Fitting a nanobody to an NTF2-like protein

The site on this target, an NTF2-like protein from the Aspergillaceae, posed a problem of mixed chemistry. A proline-rich loop running from Pro59 to Pro65 offered nonpolar surface and backbone polar groups. Nearby, the hydrophobic Phe73, Ile77, Ile84 and Ile112 shared the site with the charged Arg66, Glu86, Asp117 and Asp140. A binder had to cover the greasy surfaces without leaving buried polar groups unpartnered.

Target sequence: MWWTPATQPRPLTTLPPPSSDEIEAIISVTKGFLAALNTKSSVEFDKYCVRAGGMSLWPPPPTLPRFCTIGAFVEQIAKVTDDIDERIWDPEVKAYGLGNLAAVWAPFRAKINGIVDHVGVELFILHKMNGEWKVTGLADSCRLPTEEEKQLLH

Starting nanobody sequence: QVQLQESGGGLEQAGDSLRLSCAASGLTESNGTIGWFRQAPGKEREFVAYISYDGIFIYYTNSVKGRFTISRDNAKNTVYLQMNSLKPEDTAVYYCARIDDPGLSKFRKPELYWGQGTQVTVSS

The predicted pose of the binder on its target:
């Protein structure tokens, strides 16, 4: 086989894949951001995110969508007295080995005071800076859980 | 103080249209999000649609998408629900409500301030 199609558009499949260590680091930072919700501490959040980054949150109705900075979100979380526990599973990571951009797409559930409150999908945007990954964007789309989900999601 | 009064309910045939009105006084940009909810006999009140004060955010429950349209005329202090292609399962008391969302995060629930309701009945 001695030929290649010379005129076809090229996808980005020729970029080097990220290492398994890089993927683990990206997931670890993503989970660290979520765990910081329990602390509601700006110091804990600052380990995992850039405050100038963007948030695009779409909760279940009748709660309105919210578009704000991560910094504004962090300040508002400090005022929440309820226990918050967000968890993701089966994250899909997009990144490449020579770049500083990653995305994490994952199903999630949120517990408020130990009760599953909403479920959905989260999209994290991360950038690598000074050798460290940080969350620079977050979006979600949420719905109310089914009765089965209330019982099965831990 | 915000006051809400629904009107426009009635008896319709399946496939017909009906427009509900919610007269709402005392609204501002920060407290002016209005929703429609409905309660069928023996069921809990369910969300139908909302519209923000400036009309930028509009949301519908899945069962009414493409059939119902929420709109507002702030000069008349009125929010409308245009209900097309009515079905018997749309039979309910329809309530407008002011949705008071504290804007802190998705982790705090809005407070709802209800009107008196208007009956919609759709026969097959």
């Amino acid at each position: 086989m001695w030929w290649t199609p010379a005129t076809q558009p090229r996808p980005l499949t020729t970029l080097p894949p990220p290492s398994s260590d890089e993927i683990e680091a990206i997931i670890s930072v993503t989970k660290g951001f979520l765990a910081a919700l329990n602390t509601k501490s700006s110091v804990e959040f600052d380990k995992y995110c850039v405050r100038a980054g963007g948030m695009s949150l779409w909760p279940p109705p009748p709660t309105l969508p919210r578009f704000c900075t991560i910094g504004a979100f962090v300040e508002q979380i400090a005022k929440v007295t309820d226990d918050i526990d967000e968890r993701i599973w089966d994250p899909e990571v997009k990144a490449y080995g020579l770049g500083n951009l990653a995305a994490v797409w994952a199903p999630f559930r949120a517990k408020i005071n130990g009760i599953v409150d909403h479920v959905g999908v989260e999209l994290f945007i991360l950038h690598k800076m000074n050798g460290e990954w940080k969350v620079t964007g977050l979006a979600d789309s949420c719905r109310l859980p089914t009765e089965e989900e209330k019982q099965l999601l831990h | 103080q915000v006051q809400l009064q629904e009107s426009g309910g009635g008896l319709e045939q399946a496939g017909d249209s009906l427009r509900l009105s919610c007269a709402a006084s005392g609204l501002t940009e920060s407290n002016g999000t209005i929703g429609w909810f409905r309660q069928a006999p023996g069921k809990e009140r369910e969300f139908v649609a909302y519209i923000s004060y400036d009309g930028i955010f509009i949301y519908y429950t899945n069962s009414v998408k493409g059939r119902f349209t929420i709109s507002r005329d702030n000069a008349k202090n009125t929010v409308y629900l245009q209900m097309n292609s009515l079905k018997p399962e749309d039979t309910a008391v329809y309530y407008c409500a002011r949705i008071d969302d504290p804007g802190l995060s998705k982790f705090r629930k809005p407070e709802l301030y209800w009107g008196q309701g208007t009956q919609v009945t759709v026969s097959s």

Residues are numbered sequentially along each chain, with no antibody numbering scheme. The starting nanobody met the target's loop with framework, CDR1 and CDR2 residues, while its CDR3 reached both the loop and the rest of the site. All structures were computed, and each mutation's effect was deduced from how a predictive model judged the interface, with nothing measured. Each mutant was built from the running best and compared with it.

Leu104→Gly, in CDR3, was favored by the calculation. The leucine had rested against the target's Gln76, whereas the glycine's backbone hydrogen-bonded to the target's Arg66. Glycine allows backbone angles that other residues resist, which may have let the loop settle against the arginine. Although the binder's Phe107 lost touch with the target's Phe73, this mutant became the running best.

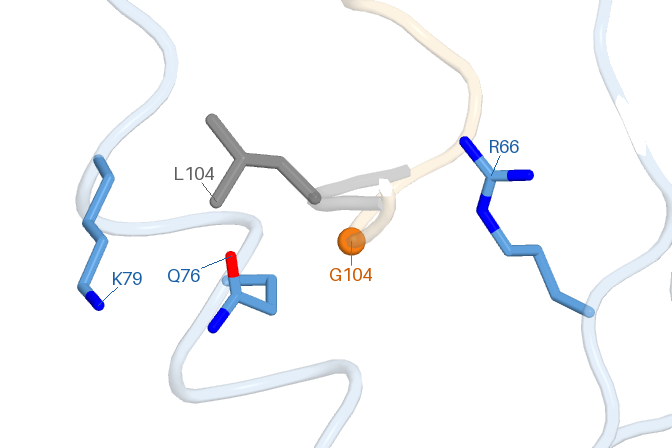
Leu104→Gly beside the target's Arg66, Gln76 and Lys79, with the old side chain gray, the new one orange and target residues blue. These views use one predicted model apiece and draw its polar contacts as dashes; the description keeps to bonds found in a majority of the models.

Tyr59→Lys/Pro110→Ser made no appreciable difference to the prediction and was not kept. In CDR2, the lysine retained the tyrosine's contact with the target's Pro61 but not with Trp58. In CDR3, the serine exchanged proline's packing on the target's Pro62 and Thr63 for hydrogen bonds to Arg66 and the Leu64 backbone, while the binder's Asp101 lost its own bond to that backbone. Gains and losses may have cancelled.

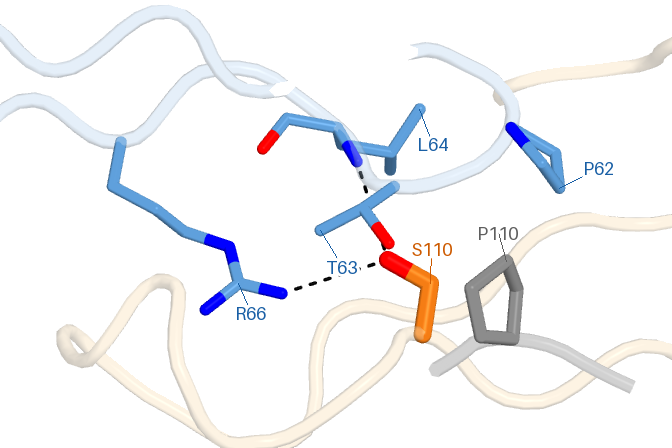
Pro110→Ser with the target's Pro62, Thr63, Leu64 and Arg66.

Gly103→Gln/Pro110→Ser, both in CDR3, was a predicted loss. The glycine's backbone bond to the target's Arg66 disappeared, and the glutamine only grazed Arg66 and Gln76. This time the serine gave up the proline's packing without gaining hydrogen bonds. A side chain at 103 may have disturbed the loop, though neither mutation was tested alone.

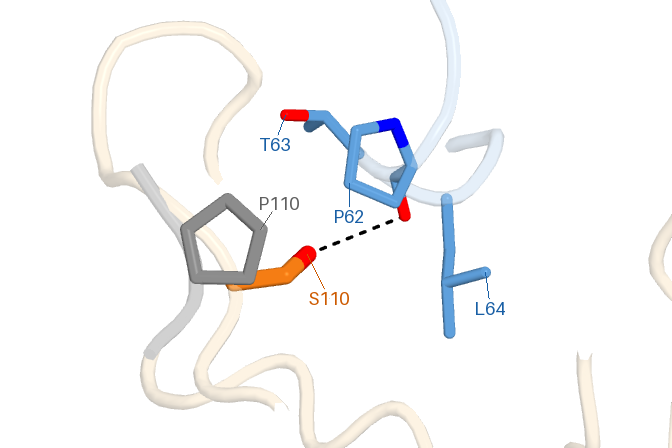
Pro110→Ser with the target's Pro62, Thr63 and Leu64.

Tyr50→Ser/Asp101→Leu was strongly disfavored, and the model could not place the nanobody reliably. Tyr50 in CDR2 had covered the target's Pro61 and Leu64. Asp101 in CDR3 had packed against Leu64, hydrogen-bonded to its backbone and formed a salt bridge with Arg66. Serine is too small to replace the ring, and leucine can make neither polar interaction, so either change could have been responsible.

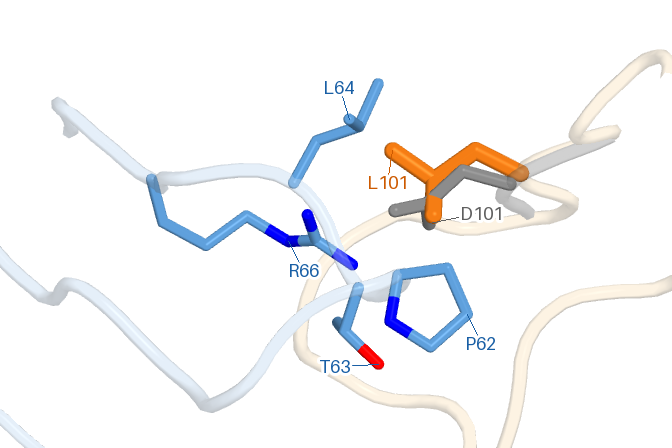
Asp101→Leu, overlaid on the earlier design's pose, with the target's Pro62, Thr63, Leu64 and Arg66.

Ser105→Thr, in CDR3, left the prediction essentially unchanged. The serine had touched the target's Ile77. Threonine, with its extra methyl group, also reached Gln76, and its backbone bonded to Arg66, but the binder's Gly103 lost its bond to that arginine. This apparent trade was not carried forward.

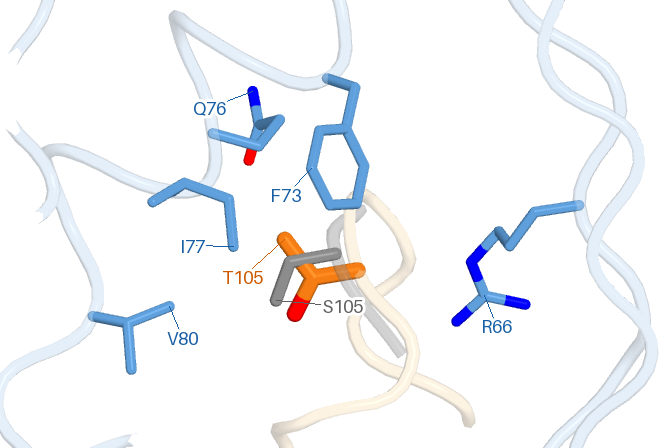
Ser105→Thr among the target's Arg66, Phe73, Gln76, Ile77 and Val80.

Thr33→Leu/Ser105→Arg was expected to be a much weaker binder. No dependable pose emerged. Thr33 in CDR1 had lain against the target's Leu64, and Ser105 against Ile77. Both replacements were bulkier, and the arginine would have brought positive charge near the target's Arg66, so crowding or repulsion was a plausible cause.

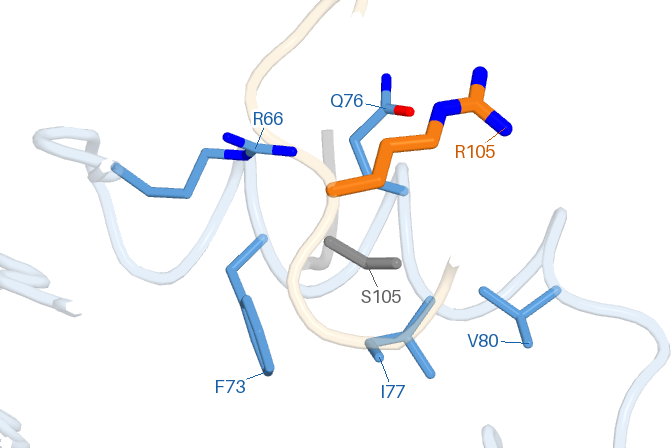
Ser105→Arg, overlaid on the earlier design's pose, with the target's Arg66, Phe73, Gln76, Ile77 and Val80.

Lys106→Arg, in CDR3, was disfavored by the calculation. The lysine had run alongside the target's Leu57, Pro59 and His118, hydrogen-bonding to His118 and pairing with Asp140. Arginine kept most of this, exchanged Leu57 for the target's Phe108, and added salt bridges to Glu86 and Glu122. However, the binder's Gly103 lost its bond to Arg66. The broader guanidinium group may have shifted CDR3, a reminder that extra salt bridges need not improve an interface.

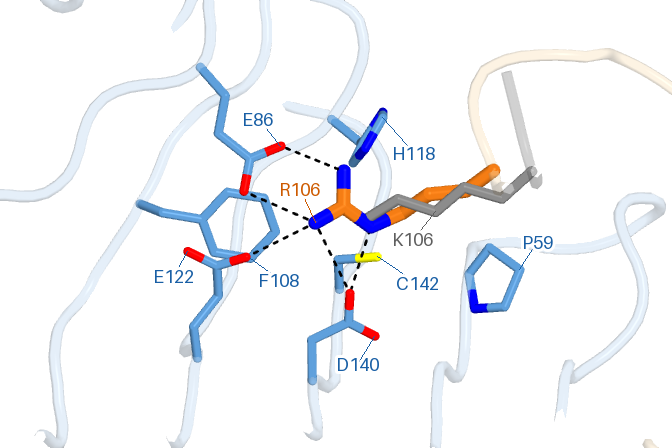
Lys106→Arg with the target's Pro59, Glu86, Phe108, His118, Glu122 and Asp140.

Asp101→Gly/Leu112→Met, both in CDR3, brought a large predicted loss. Glycine surrendered the aspartate's polar links to the target's Leu64 and Arg66, and methionine only brushed Pro62, where the leucine had packed. The binder's Gly103 and Gly104 also let go of Arg66, and Lys106 lost its bond to the target's His118, suggesting that the disturbance had spread along the loop.

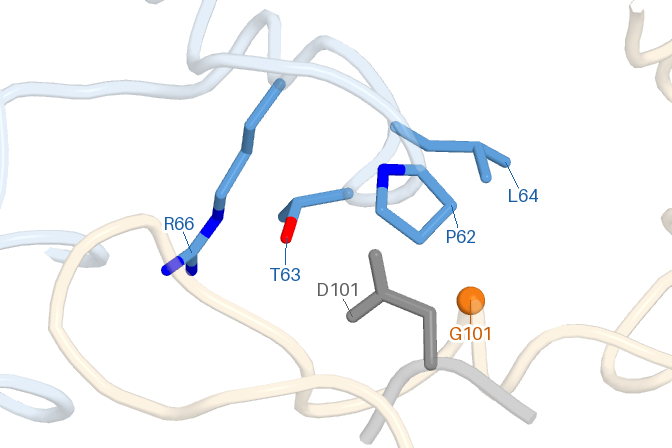
Asp101→Gly with the target's Pro62, Thr63, Leu64 and Arg66.

Gly104→Ser/Phe107→Lys was expected to be a weaker binder. Serine lacked the glycine's backbone bond to the target's Arg66. Phe107, also in CDR3, had nestled among the target's Ile77, Val80, Ile84, Ile112 and His118, whereas the lysine merely skimmed Asp82. The neighboring Lys106 lost its links to the target's Pro59, His118 and Asp140 too. Burying a charge among hydrocarbons is costly, which probably explained the vacated pocket, though the serine may have shared in the loss.

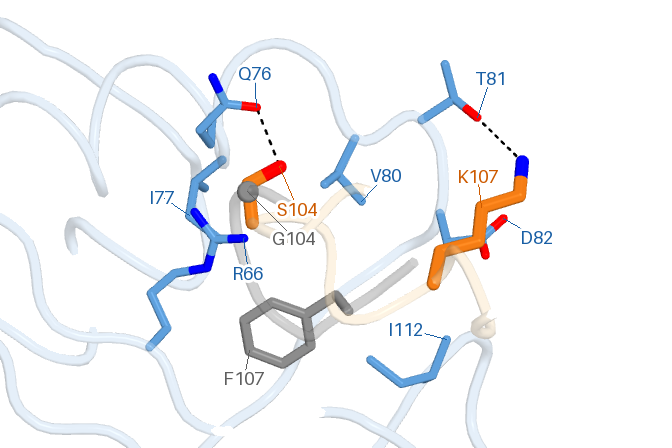
Gly104→Ser/Phe107→Lys with the target's Arg66, Gln76, Ile77, Val80, Asp82 and Ile112.

Asp101→Tyr/Pro110→Tyr was heavily disfavored. The predicted pose became too uncertain to read contacts from. Large rings had replaced compact residues that fitted against the target's Pro62 to Leu64 stretch, and the charge partnering Arg66 was gone, so both shape and electrostatics may have suffered.

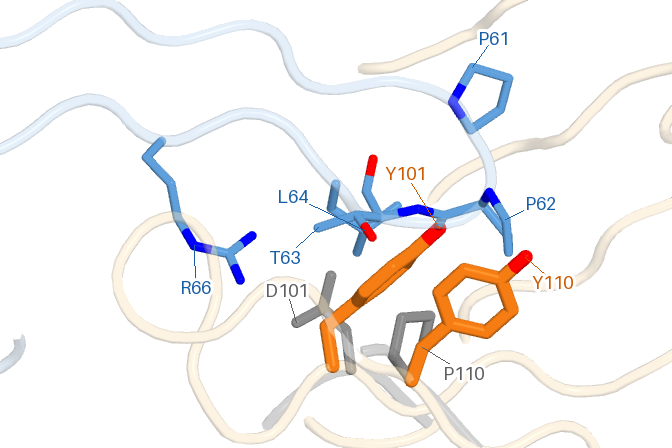
Asp101→Tyr/Pro110→Tyr, overlaid on the earlier design's pose, with the target's Pro61 to Leu64 and Arg66.

Ser52→Thr/Arg108→Asp gave a predicted gain and became the running best. Direct contacts explained little. In CDR2, Ser52 had no consistent partner and threonine only grazed the target's Leu64. In CDR3, Arg108 had brushed the target's Thr63, and aspartate just reached Thr63 and Arg66. Reversing the charge near Arg66 may have eased repulsion, but the two mutations were never separated.

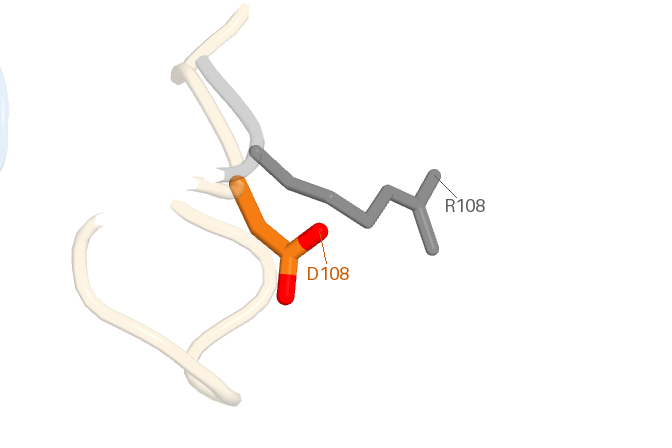
Arg108→Asp, with no target residue near enough to be drawn.

Ser105→Thr, tried on this new background, was neutral in the calculation. Threonine preserved the backbone bond that serine now made to the target's Arg66 and added packing against Phe73, Gln76 and Ile77, while the binder's Lys106 gained contact with His118. The extra contacts brought no evident benefit, and the running best stood.

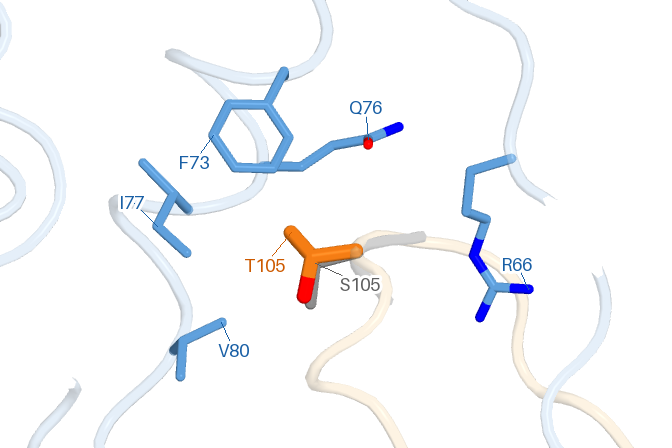
Ser105→Thr beside the target's Arg66, Phe73, Gln76, Ile77 and Val80.

Phe57→Thr/Ser105→Thr was predicted to bind about as well as the running best and was set aside. Thr105 behaved as before. In CDR2, Thr57 kept the phenylalanine's contacts with the target's Trp58 and Pro65 but no longer reached Phe67. Since Thr105 alone had been neutral, the ring at 57 appeared dispensable.

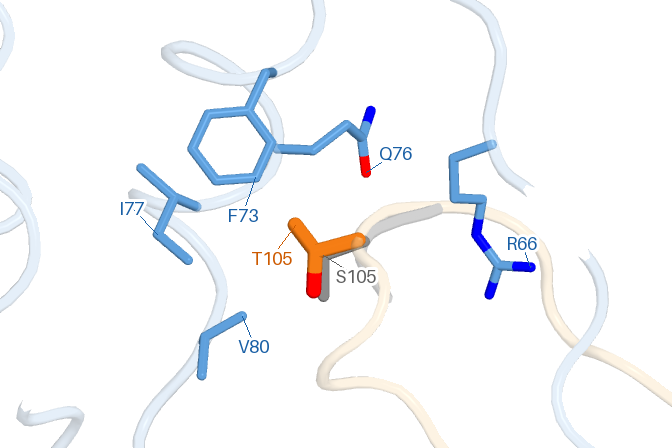
Ser105→Thr with the target's Arg66, Phe73, Gln76, Ile77 and Val80.

Asp101→Arg/Lys109→Tyr produced a large predicted loss, and the model settled on no trustworthy pose. Both CDR3 residues had formed salt bridges, Asp101 with the target's Arg66 and Lys109 with Asp117. The mutant removed both pairings and would have set one arginine against another, a likely source of repulsion.

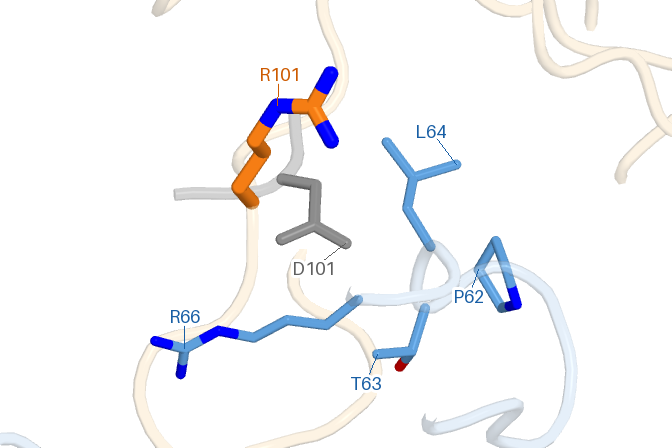
Asp101→Arg with the target's Pro62, Thr63, Leu64 and Arg66.

Tyr50→Phe/Lys109→Thr was expected to be a far weaker binder. Phenylalanine covered the target's Pro61 and Leu64 as tyrosine had, but threonine found no lasting partner in place of the Asp117 salt bridge. The binder's framework Phe37 also left Pro62, and Lys106 lost its bond to His118. The missing charge was one candidate cause. The missing hydroxyl was another, since Tyr50 hydrogen-bonded to the target's Trp58 in some other models.

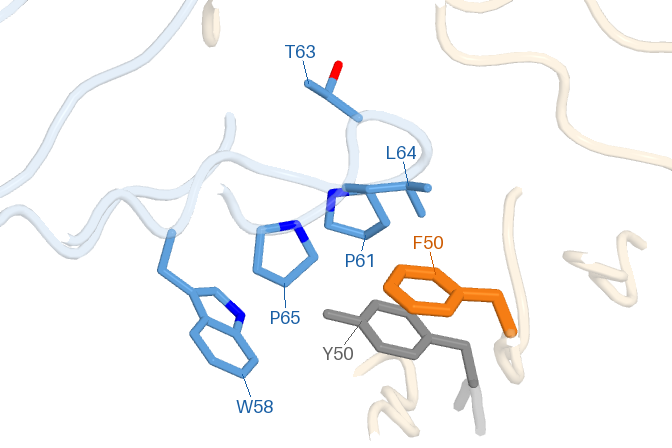
Tyr50→Phe with the target's Trp58, Pro61, Thr63, Leu64 and Pro65.

Ser105→Thr/Phe107→Tyr was expected to be a stronger binder and became the running best. Thr105 again packed against the target's Phe73, Gln76 and Ile77. Tyr107 kept the phenylalanine's contacts with the target's Ile77, Ile84, Ile112 and His118, added Phe73, and hydrogen-bonded to Glu86. Because Thr105 alone had been neutral on this background, the gain probably came from the tyrosine, perhaps with the threonine's help. Its ring suited the pocket's nonpolar walls, and its hydroxyl suited the acidic group there.

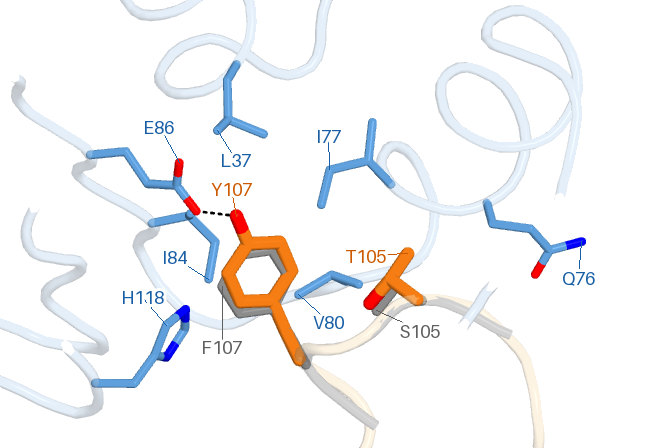
Ser105→Thr/Phe107→Tyr with the target's Leu37, Gln76, Ile77, Val80, Ile84, Glu86 and His118.

Gly103→Arg/Asp108→Ser was sharply disfavored by the calculation. Arg103 retained the backbone bond to the target's Arg66 and also engaged Lys79, but Ser108 lost the backbone bond that Asp108 had by then formed with Arg66. The binder's Asp101 and Thr105 lost their links to that arginine as well, and Tyr50 its bond to Trp58. Adding positive charge and removing negative charge near Arg66 may have unsettled the network.

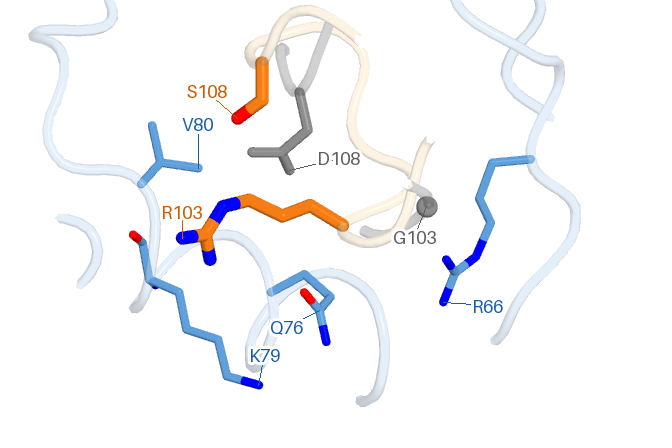
Gly103→Arg/Asp108→Ser with the target's Arg66, Gln76, Lys79 and Val80.

Asp101→Ser caused a large predicted loss. Serine barely reached the target's Leu64, replacing neither the bond to its backbone nor the salt bridge to Arg66, and the binder's Gly103 and Thr105 lost their bonds to Arg66 too. This single mutation isolated the position, implying that the aspartate helped organize CDR3, consistent with the large losses in every other mutant that replaced it.

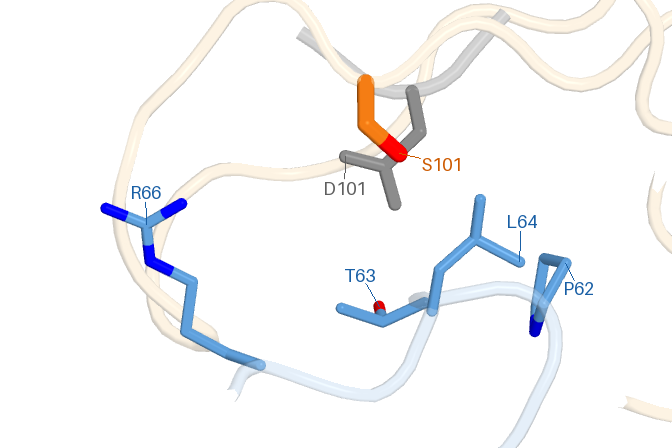
Asp101→Ser with the target's Pro62, Thr63, Leu64 and Arg66.

The best design overall carried Ser52→Thr/Leu104→Gly/Ser105→Thr/Phe107→Tyr/Arg108→Asp. It had a confidently modelled interface and was predicted to be a much stronger binder than the starting nanobody.

Final nanobody sequence: QVQLQESGGGLEQAGDSLRLSCAASGLTESNGTIGWFRQAPGKEREFVAYITYDGIFIYYTNSVKGRFTISRDNAKNTVYLQMNSLKPEDTAVYYCARIDDPGGTKYDKPELYWGQGTQVTVSS

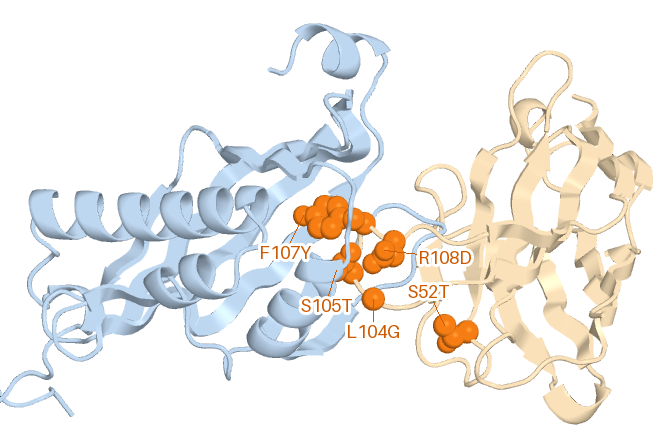
The whole final complex, with the target pale blue, the binder pale orange and side chains that differ from the start as orange spheres.

For this target, the predictions favored a CDR3 organized around the target's Arg66. The binder's Asp101 supplied the counter-charge and a bond to the target's Leu64 backbone, while the backbones of Gly103, Gly104, Thr105 and Asp108 surrounded the arginine. They favored an aromatic ring at binder position 107 for the hydrophobic pocket, preferably tyrosine to reach the target's Glu86, and lysine over arginine at 106, beside the target's His118 and Asp140. Serine or threonine served at 105. Paired mutations suggested, less firmly, keeping Lys109 opposite the target's Asp117 and Tyr50 against its proline-rich loop, whereas binder positions 57 and 59 appeared more tolerant. The predictions argued against replacing Asp101, placing a charge at 107, or bringing bulky or positive side chains close to the target's Arg66.